Side-chain edits at the interface of a nanobody and ClpS

The starting design is a nanobody modelled against ClpS, the ATP-dependent Clp protease adapter, from the Rhizobium/Agrobacterium group. It sits across helices and neighbouring loops of the target, using all three CDRs and part of its framework.

Target sequence: MANQVGLKQQTATKPKVERPKLYKVLLHNDDYTPREFVVLVLKVVFRMGEEASQKVMITAHRMGSCVVVVCPKDVAETKVTEAMDLAKDAEFPLMFTAEPEE

Starting nanobody: QVQLVESGGGSVQAGGSLRLSCAASGSIDMILLRGWYRQAPGKQRELVAAIIIDVPPRYADFVKGRFTISRDNAKNTVYLQMNSLKPEDTAVYYCKASVLLSSSTPPYTRYWGQGTQVTVSS

Backbone model:
């Protein structure tokens, strides 16, 4: 099967605006944090609706993790900090991370 | 702006009971978490108990059924009933509230009371 992807249109003298580097915020499953608290954090910190928050929580439970949002680095790191600080107040081991999207 | 006022601290002999109160006043839209924390000399502040909206009450492992957190929404007050007190429960007890802010960053803010001393003598 000799499919060629169509040749790039190439008079690539126009500069392309480089997109901002984006980061995935991941929710990780753990055995100790109540489901209701995970949903609360998603609603409060990530401003997600109830249905979307439930889906993310369930996905993280089933798959080990779930992408919550994709955003610029500074925003992602801020939201991870806010979420984990709220969890720290209740001393839950809830984990969020920020990783480059690539 | 929210103010938290603790009361009910004091001195008691081991095996005794105390009831702490934390009254909240000011402009409050929604309280996400209300909790009691304690700090003994030379130790870090630690969670004792918390009421979290839509979540079962949270108790630290050292509580072991001896303390009960409760609330009276009409008075905007949270209580900590402390039974079977031990000398190791001696600490300053702090009330905390995490309050939802509808359109700011961070989306919530924390308020602390000034603390109330609990002293349990053997």
């Amino acid at each position: 099967m000799a499919n060629q992807v169509g040749l790039k249109q190439q008079t690539a003298t126009k500069p392309k605006v480089e997109r901002p580097k984006l980061y995935k915020v991941l929710l990780h499953n753990d055995d100790y944090t109540p489901r209701e608290f995970v949903v609360l954090v998603l609603k409060v910190v990530f401003r997600m609706g109830e249905e979307a928050s439930q889906k993310v929580m369930i996905t993280a439970h089933r798959m080990g993790s779930c992408v919550v949002v994709v955003c610029p680095k500074d925003v992602a790191e801020t939201k991870v900090t806010e979420a984990m600080d709220l969890a720290k107040d209740a001393e839950f081991p809830l984990m969020f991370t920020a990783e480059p999207e690539e | 702006q929210v103010q938290l006022v603790e009361s009910g601290g004091g001195s008691v002999q081991a095996g005794g009971s105390l009831r702490l109160s934390c009254a909240a006043s000011g402009s409050i839209d929604m309280i996400l978490l209300r909790g009691w924390y304690r700090q003994a000399p030379g130790k870090q502040r630690e969670l004792v108990a918390a009421i979290i909206i839509d979540v079962p009450p949270r108790y630290a492992d050292f509580v072991k059924g001896r303390f009960t957190i409760s609330r009276d929404n009409a008075k905007n007050t949270v209580y900590l009933q402390m039974n079977s007190l031990k000398p190791e429960d001696t600490a300053v007890y702090y009330c905390k509230a995490s309050v939802l802010l509808s359109s700011s960053t961070p989306p919530y803010t924390r308020y602390w009371g000034q603390g109330t001393q609990v002293t349990v003598s053997s």

Numbering runs sequentially along each chain, not by an antibody scheme. The nanobody's CDR2 covers ClpS Pro34, Glu36, Phe37 and Leu40 and reaches Ala90, Glu91 and Phe92. CDR1 touches ClpS Val44 and Asp89, while CDR3 lies over Val44, Val45 and the helix carrying Glu82, Asp85, Leu86 and Asp89. From the framework, Tyr37 and Leu47 meet the target's Asp89 to Glu91 stretch.

Every structure and binding effect here is computed, and none is measured. All edits are to the nanobody, and each variant is built on and compared with the best design so far, called the template.

The first variant, Ser102→Asn/Pro106→Thr, outperforms the starting design in silico. Neither new CDR3 side chain touches the target steadily, and position 106 gives up its contact with ClpS Glu82. However, the nanobody's Tyr108 now rests against Glu82, Lys96 lies closer along ClpS Asp89, and the Ser103 backbone hydrogen-bonds to ClpS Arg47. The loop may simply be settling differently. This becomes the template.

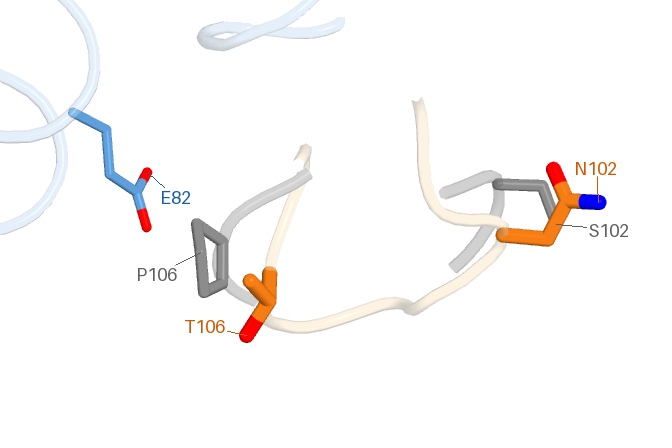
Pro106→Thr and Ser102→Asn with ClpS Glu82, showing old side chains in gray, new ones in orange and target residues in blue. Throughout, dashed lines are the polar contacts of just the one model drawn; the text goes by what most predictions agree on, which may be fewer bonds.

Arg58→Gly/Ser98→Ala/Leu100→Phe/Ser104→Thr is predicted to weaken binding sharply. Glycine cannot replace Arg58's hydrogen bonds to the backbone of ClpS Ala90 and Glu91, or its contact with Phe92. Alanine lacks the hydroxyl that bonded to ClpS Asp89, and position 104 loses its backbone bond to ClpS Arg47. Phe100 reaches more of the target, but apparently too little to compensate.

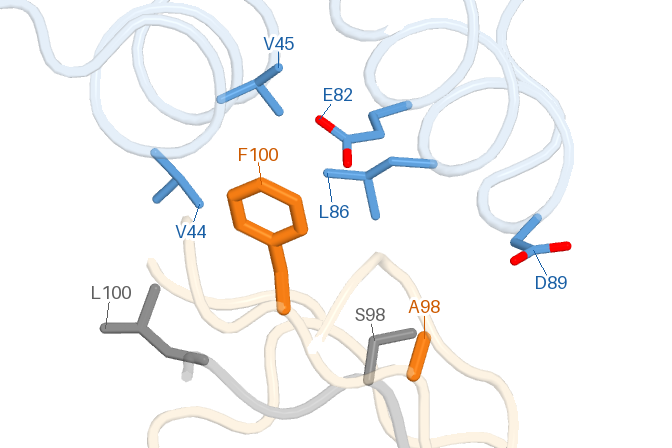
Leu100→Phe and Ser98→Ala near ClpS Val44, Val45, Glu82, Leu86 and Asp89.

Leu33→Ile/Tyr108→Phe comes out far behind in the prediction. Ile33 adds contact with ClpS Ala90, but position 108, stripped of its hydroxyl, no longer hydrogen-bonds to the backbone of ClpS Glu82 and Leu86. The nanobody's Leu100 also leaves ClpS Val44, and Leu47 loses its backbone bond to ClpS Glu91, suggesting a wider loosening.

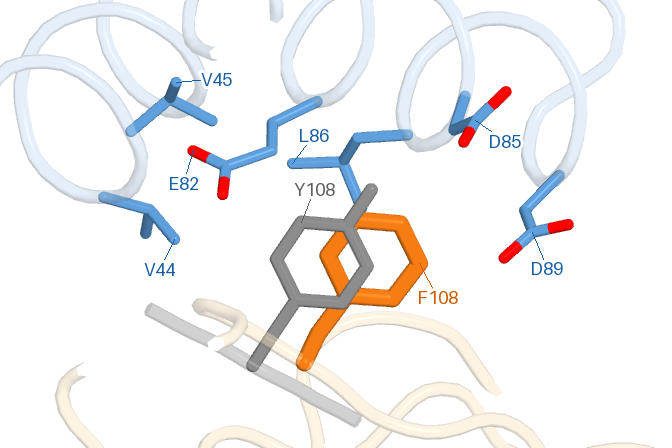
Tyr108→Phe near ClpS Glu82, Asp85 and Leu86.

With Leu33→Ile/Leu100→Ile/Tyr108→Phe/Arg110→Thr, the modelled interaction gets stronger. Ile33 now spans ClpS Leu86, Asp89 and Ala90, Ile100 holds Val44, and Phe108 lies across Glu82, Asp85 and Leu86. Thr110 replaces arginine's salt bridge to ClpS Asp89 with a hydrogen bond, while the nanobody's Tyr37 switches its bond to ClpS Glu91. Two of these edits just fared badly as a pair, so Ile100, Thr110 or both reverse that outcome, perhaps by letting the ring seat better. All four carry forward.

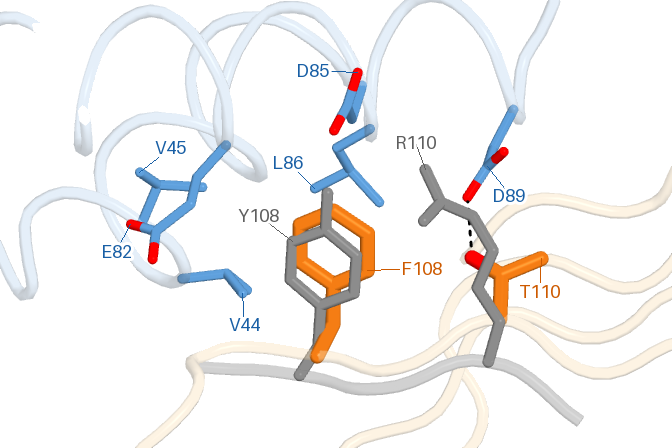
Tyr108→Phe and Arg110→Thr near ClpS Glu82, Asp85, Leu86 and Asp89.

Leu32→Lys/Ile52→Thr/Ile53→Ser/Phe108→Ile badly underperforms the new template in silico. The variant cannot be placed reliably, so only the old contacts offer clues. Leu32 touched ClpS Val44, and Ile52 lay against Phe37, Ala90 and Phe92. Charged or polar groups probably suit those greasy surfaces poorly, and the ring at 108 is gone too.

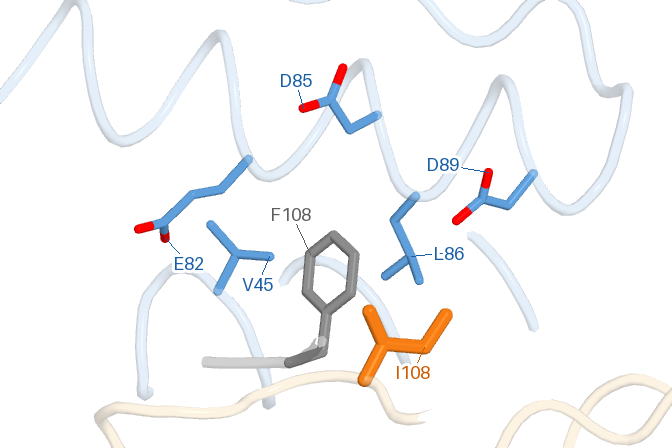
Phe108→Ile near ClpS Val45, Glu82, Asp85, Leu86 and Asp89.

For Val55→Thr/Ser98→Arg, the prediction is much weaker binding, again with no dependable model of the complex. Threonine matches valine's shape but brings a hydroxyl to the contact with ClpS Pro34, Glu36 and Phe37. Arginine might seem a natural partner for ClpS Asp89, yet it may not fit where little Ser98 made its hydrogen bond. Either edit could be responsible.

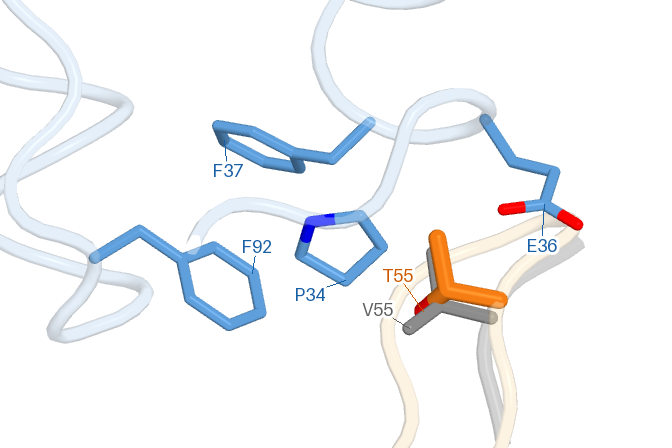
Val55→Thr near ClpS Pro34, Glu36, Phe37 and Phe92.

Ile33→Gln/Phe108→Tyr/Thr110→Asp also falls far behind in the prediction, and its position on the target is uncertain. Aspartate would put a negative charge where Thr110 bonded to the negatively charged ClpS Asp89. Glutamine, meanwhile, makes a polar side chain of the one that covered ClpS Leu86 and Ala90. Both are plausible costs.

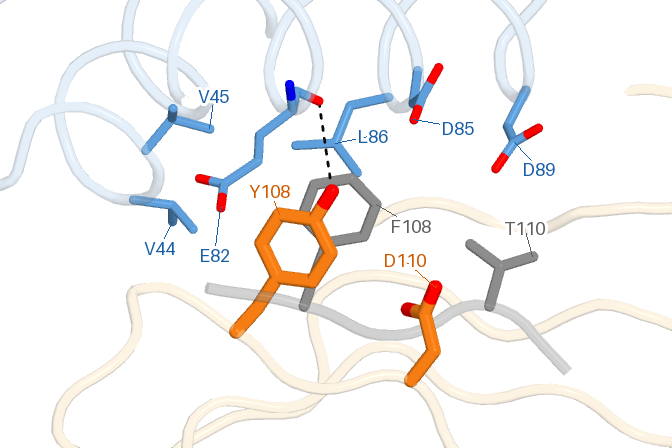
Phe108→Tyr and Thr110→Asp near ClpS Glu82, Asp85, Leu86 and Asp89.

The modelled interaction gets much weaker with Ile33→Asn/Phe108→Tyr. Tyr108 recovers its hydrogen bonds to the backbone of ClpS Glu82 and Leu86, but Asn33 only grazes Leu86 and leaves Asp89 and Ala90. Since tyrosine served in earlier templates, the lost hydrophobic contact at 33 is the likelier cause, though the edits are not separated.

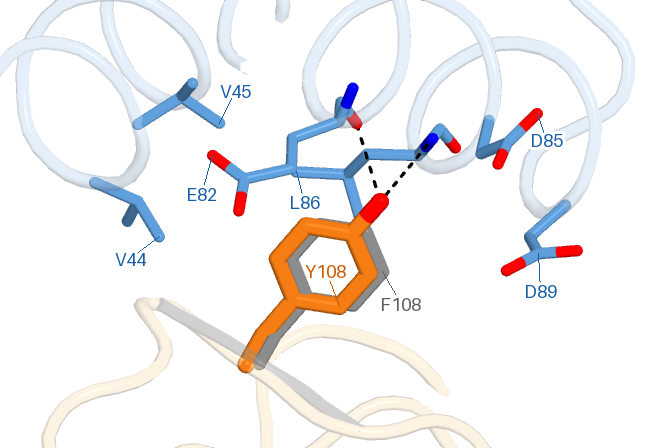
Phe108→Tyr near ClpS Val45, Glu82 and Leu86.

Ile33→Asn/Asp54→Lys/Val55→Ile/Pro107→His is predicted to weaken binding greatly. This time Asn33 hydrogen-bonds to ClpS Asp89, though it no longer covers Leu86 or Ala90. Lys54 lands near the like-charged ClpS Lys43, Ile55 misses ClpS Pro34, and His107 abandons proline's contacts with ClpS Val44 and Glu82. New hydrogen bonds seem a poor trade for so much lost fit.

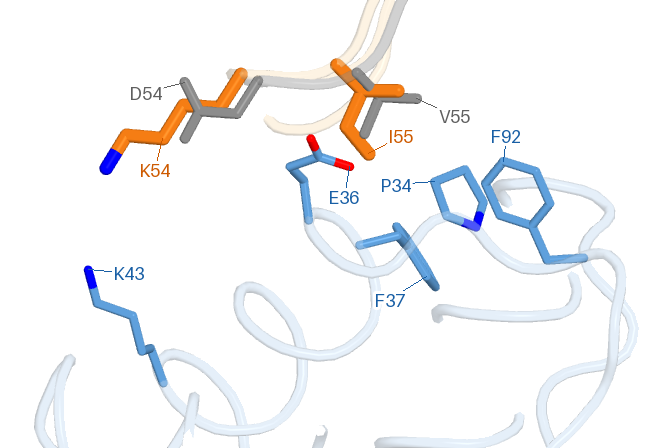
Val55→Ile and Asp54→Lys near ClpS Pro34, Glu36, Phe37 and Lys43.

Leu32→Asp/Ile52→Thr/Thr110→Ile underperforms by a wide margin in silico and yields no trustworthy binding arrangement. The chemistry looks mismatched in both directions. Polar groups replace the side chains that met ClpS Val44, Phe37 and Phe92, while isoleucine removes the hydroxyl that served ClpS Asp89.

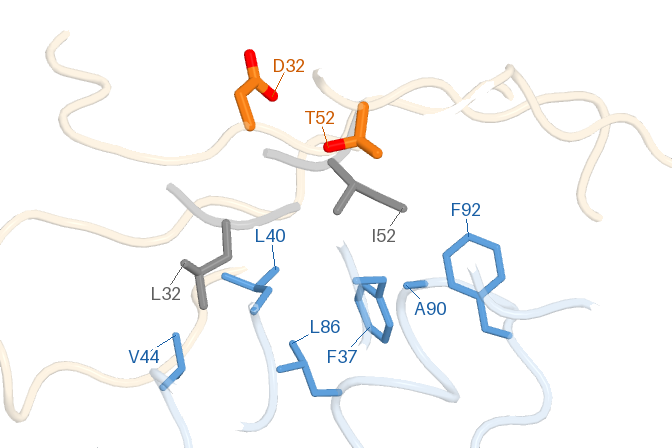
Ile52→Thr and Leu32→Asp near ClpS Phe37, Val44, Ala90 and Phe92.

Lys96→Tyr/Phe108→His comes out well behind in the prediction. Tyr96 still touches ClpS Asp89 and bonds to its backbone, but offers no positive charge to this acidic region. The smaller, more polar His108 keeps ClpS Glu82 and Leu86 but loses Asp85, and the nanobody's Thr110 sits less snugly on Asp89. These modest contact changes only partly explain so large a drop.

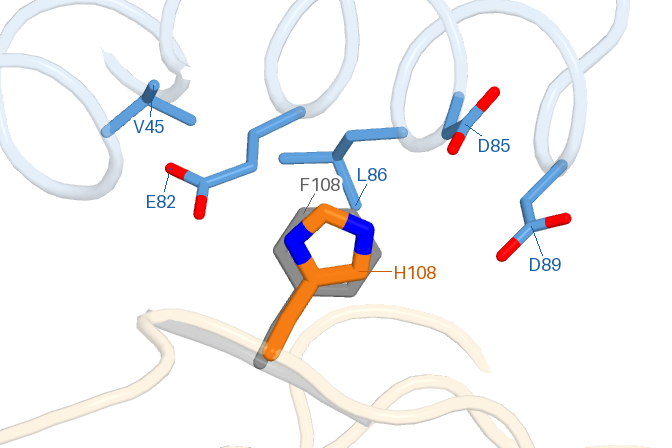
Phe108→His near ClpS Glu82, Asp85, Leu86 and Asp89.

With Leu32→Ile/Ile52→Leu, the modelled interaction gets weaker. Ile32 keeps ClpS Val44 and adds Leu86, whereas Leu52 retains Phe37 but lets go of Ala90 and Phe92. Both edits only rearrange the same atoms, so shape is the probable issue, with the lost contacts pointing to position 52.

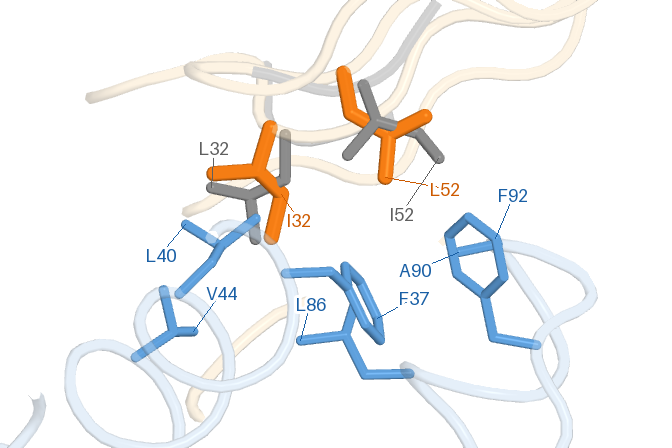
Ile52→Leu and Leu32→Ile near ClpS Phe37, Val44, Leu86, Ala90 and Phe92.

Ile33→Glu/Ile100→Leu/Pro107→Thr/Phe108→Leu is predicted to weaken binding severely, and the model cannot settle on a placement. Glutamate would bring a like charge up to ClpS Asp89. The variant also sheds the proline that touched ClpS Val44 and Glu82 and the ring that covered Leu86, so no single edit can be blamed.

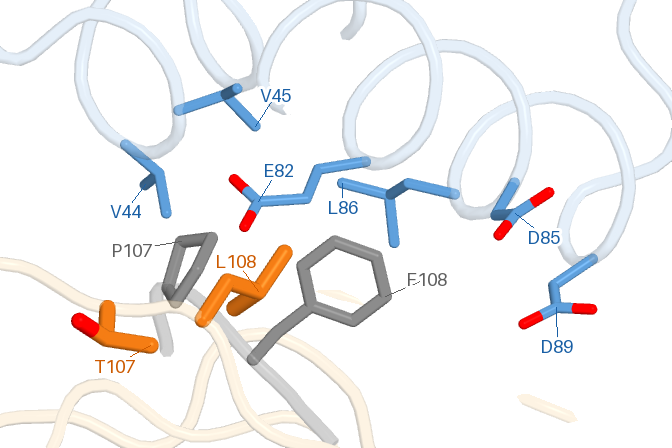
Phe108→Leu and Pro107→Thr near ClpS Val44, Glu82, Asp85 and Leu86.

Arg34→Met/Arg58→Lys/Thr106→Lys comes out ahead in the prediction. Lys58 loses arginine's backbone bond to ClpS Ala90 but keeps the one to Glu91 and still lies along Glu91 and Phe92. The nanobody's Ile53 settles onto ClpS Leu40, and positions 34 and 106 make no lasting contact before or after. The contacts do not clearly account for the gain. This variant becomes the template.

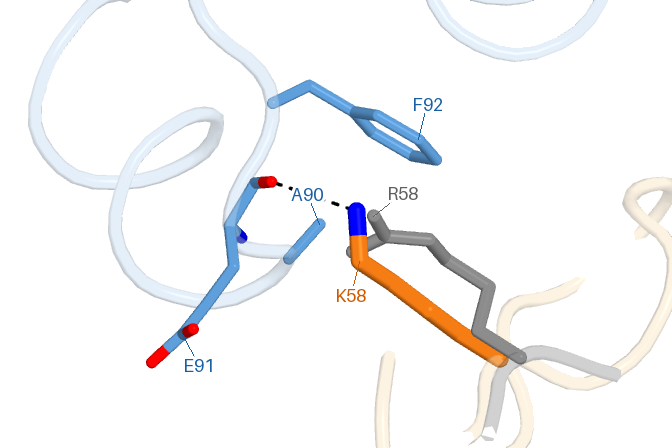
Arg58→Lys near ClpS Ala90, Glu91 and Phe92.

Against it, Ile52→Phe/Ile100→Thr/Phe108→Ser underperforms heavily in silico. Phe52 still meets ClpS Phe37, Ala90 and Phe92, but Thr100 only brushes Val44 and Ser108 hardly reaches Leu86. The likely cost lies in CDR3, where small polar side chains leave hydrophobic target surface poorly covered.

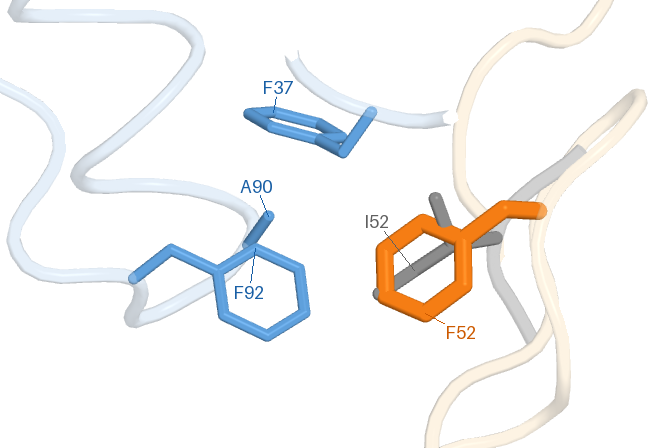
Ile52→Phe near ClpS Phe37, Ala90 and Phe92.

Leu32→Trp/Val55→Ala/Ile100→Tyr makes the modelled interaction far weaker and leaves the binding geometry unresolved. Leu32 and Ile100 both leaned on ClpS Val44, and two bulky rings may crowd that spot. Alanine has the opposite problem, being probably too short to cover ClpS Pro34, Glu36 and Phe37 as valine did.

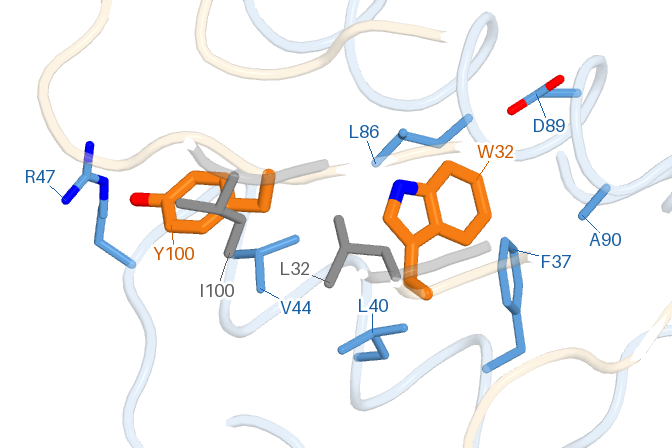
Leu32→Trp and Ile100→Tyr near ClpS Leu40, Val44 and Leu86.

Met30→Glu/Ile53→Leu/Asn102→Arg comes out about level in the prediction. Leu53 touches ClpS Leu40 just as isoleucine did, and positions 30 and 102 stay clear of the target, which may be why they accept charges. The template stays as it is.

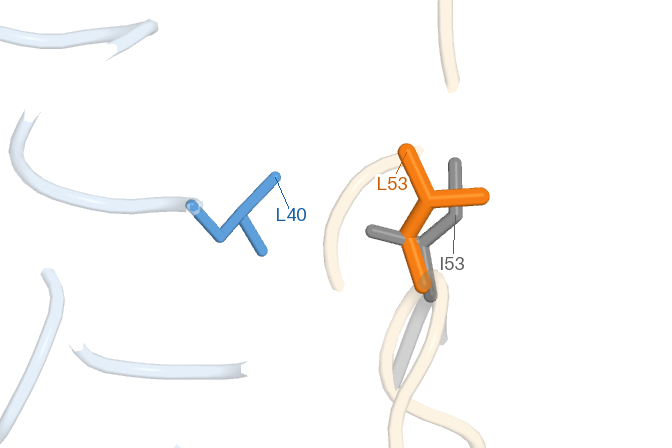
Ile53→Leu beside ClpS Leu40.

Ile52→Tyr/Ser98→Leu/Thr110→Ile is predicted to weaken binding drastically, with no reliable placement. Ser98 and Thr110 both offered hydroxyls to ClpS Asp89, and their hydrocarbon replacements would leave that carboxylate short of partners. Tyrosine also adds bulk and a polar tip against ClpS Phe37, Ala90 and Phe92.

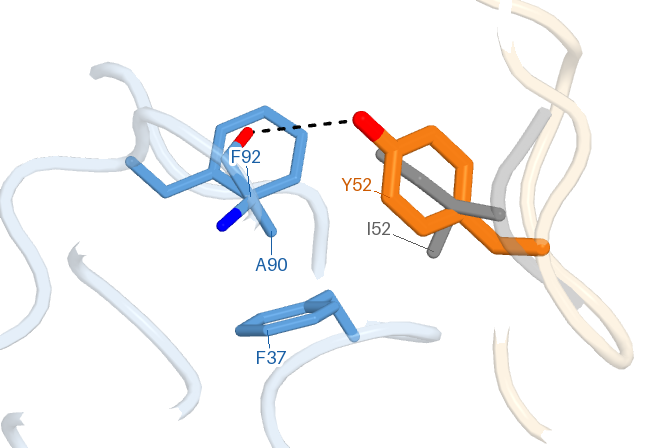
Ile52→Tyr near ClpS Phe37, Ala90 and Phe92.

Ile100→Met/Thr110→His underperforms in silico. Met100 still touches ClpS Val44, and His110 still hydrogen-bonds to Asp89. The differences lie elsewhere: the nanobody's Ile33 shifts from ClpS Ala90 to Leu86, and Tyr37 leaves ClpS Glu91 for the Asp89 backbone. The new side chains may be nudging the whole nanobody into a less favorable seat.

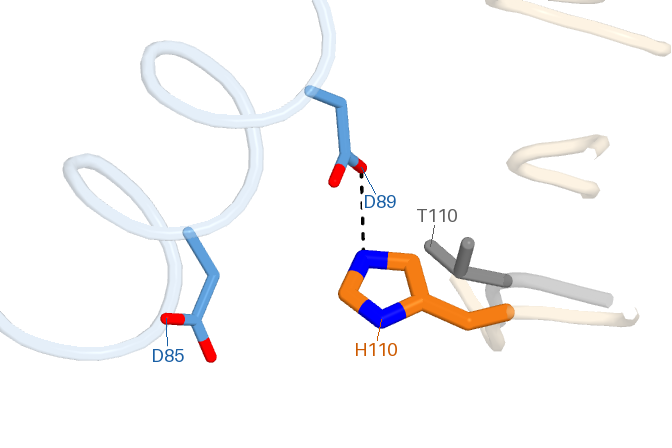
Thr110→His near ClpS Asp85 and Asp89.

The best design overall is therefore the template that gained Arg34→Met/Arg58→Lys/Thr106→Lys. It far outperforms the start in silico, and its interface is modelled with confidence. In total it carries Leu33→Ile/Arg34→Met/Arg58→Lys/Leu100→Ile/Ser102→Asn/Pro106→Lys/Tyr108→Phe/Arg110→Thr.

Final nanobody: QVQLVESGGGSVQAGGSLRLSCAASGSIDMILIMGWYRQAPGKQRELVAAIIIDVPPKYADFVKGRFTISRDNAKNTVYLQMNSLKPEDTAVYYCKASVILNSSTKPFTTYWGQGTQVTVSS

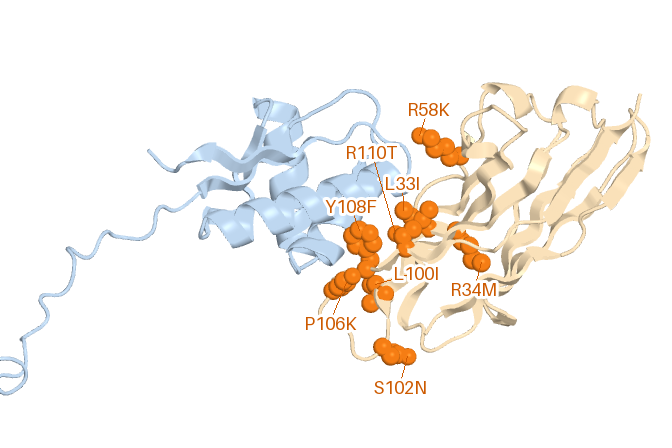
The final complex, with ClpS in pale blue, the nanobody in pale orange and side chains that differ from the start as orange spheres.

The predictions favor well-fitted hydrophobic side chains over the greasy parts of ClpS, although edits always came in groups and each preference is an inference. In CDR2, Ile52 bridges the target's Phe37, Ala90 and Phe92, Val55 covers Pro34, Glu36 and Phe37, and isoleucine or leucine at 53 serves Leu40. The nanobody's Leu32, Ile100 and Pro107 gather around ClpS Val44. Ile33 sits by ClpS Ala90, and a large ring at 108 lies over Leu86, with phenylalanine favored in the company of Ile100 and Thr110.

The target's acidic residues appear to want hydrogen-bond donors. The nanobody's Lys96, Ser98 and Thr110 surround ClpS Asp89, combining a positive charge with small hydroxyl-bearing side chains, while Tyr37 and Lys58 hold ClpS Glu91. Nanobody positions 30, 34, 102 and 106 make no steady contact in the best design and look more open to change.

The predictions argue against polar or charged side chains at nanobody positions 32, 33 and 52, and against shrinking 58 or 108. They also discourage crowding ClpS Val44 with bulky rings, placing acids beside Asp89 or lysine beside Lys43, and stripping Asp89 of its hydrogen-bond partners.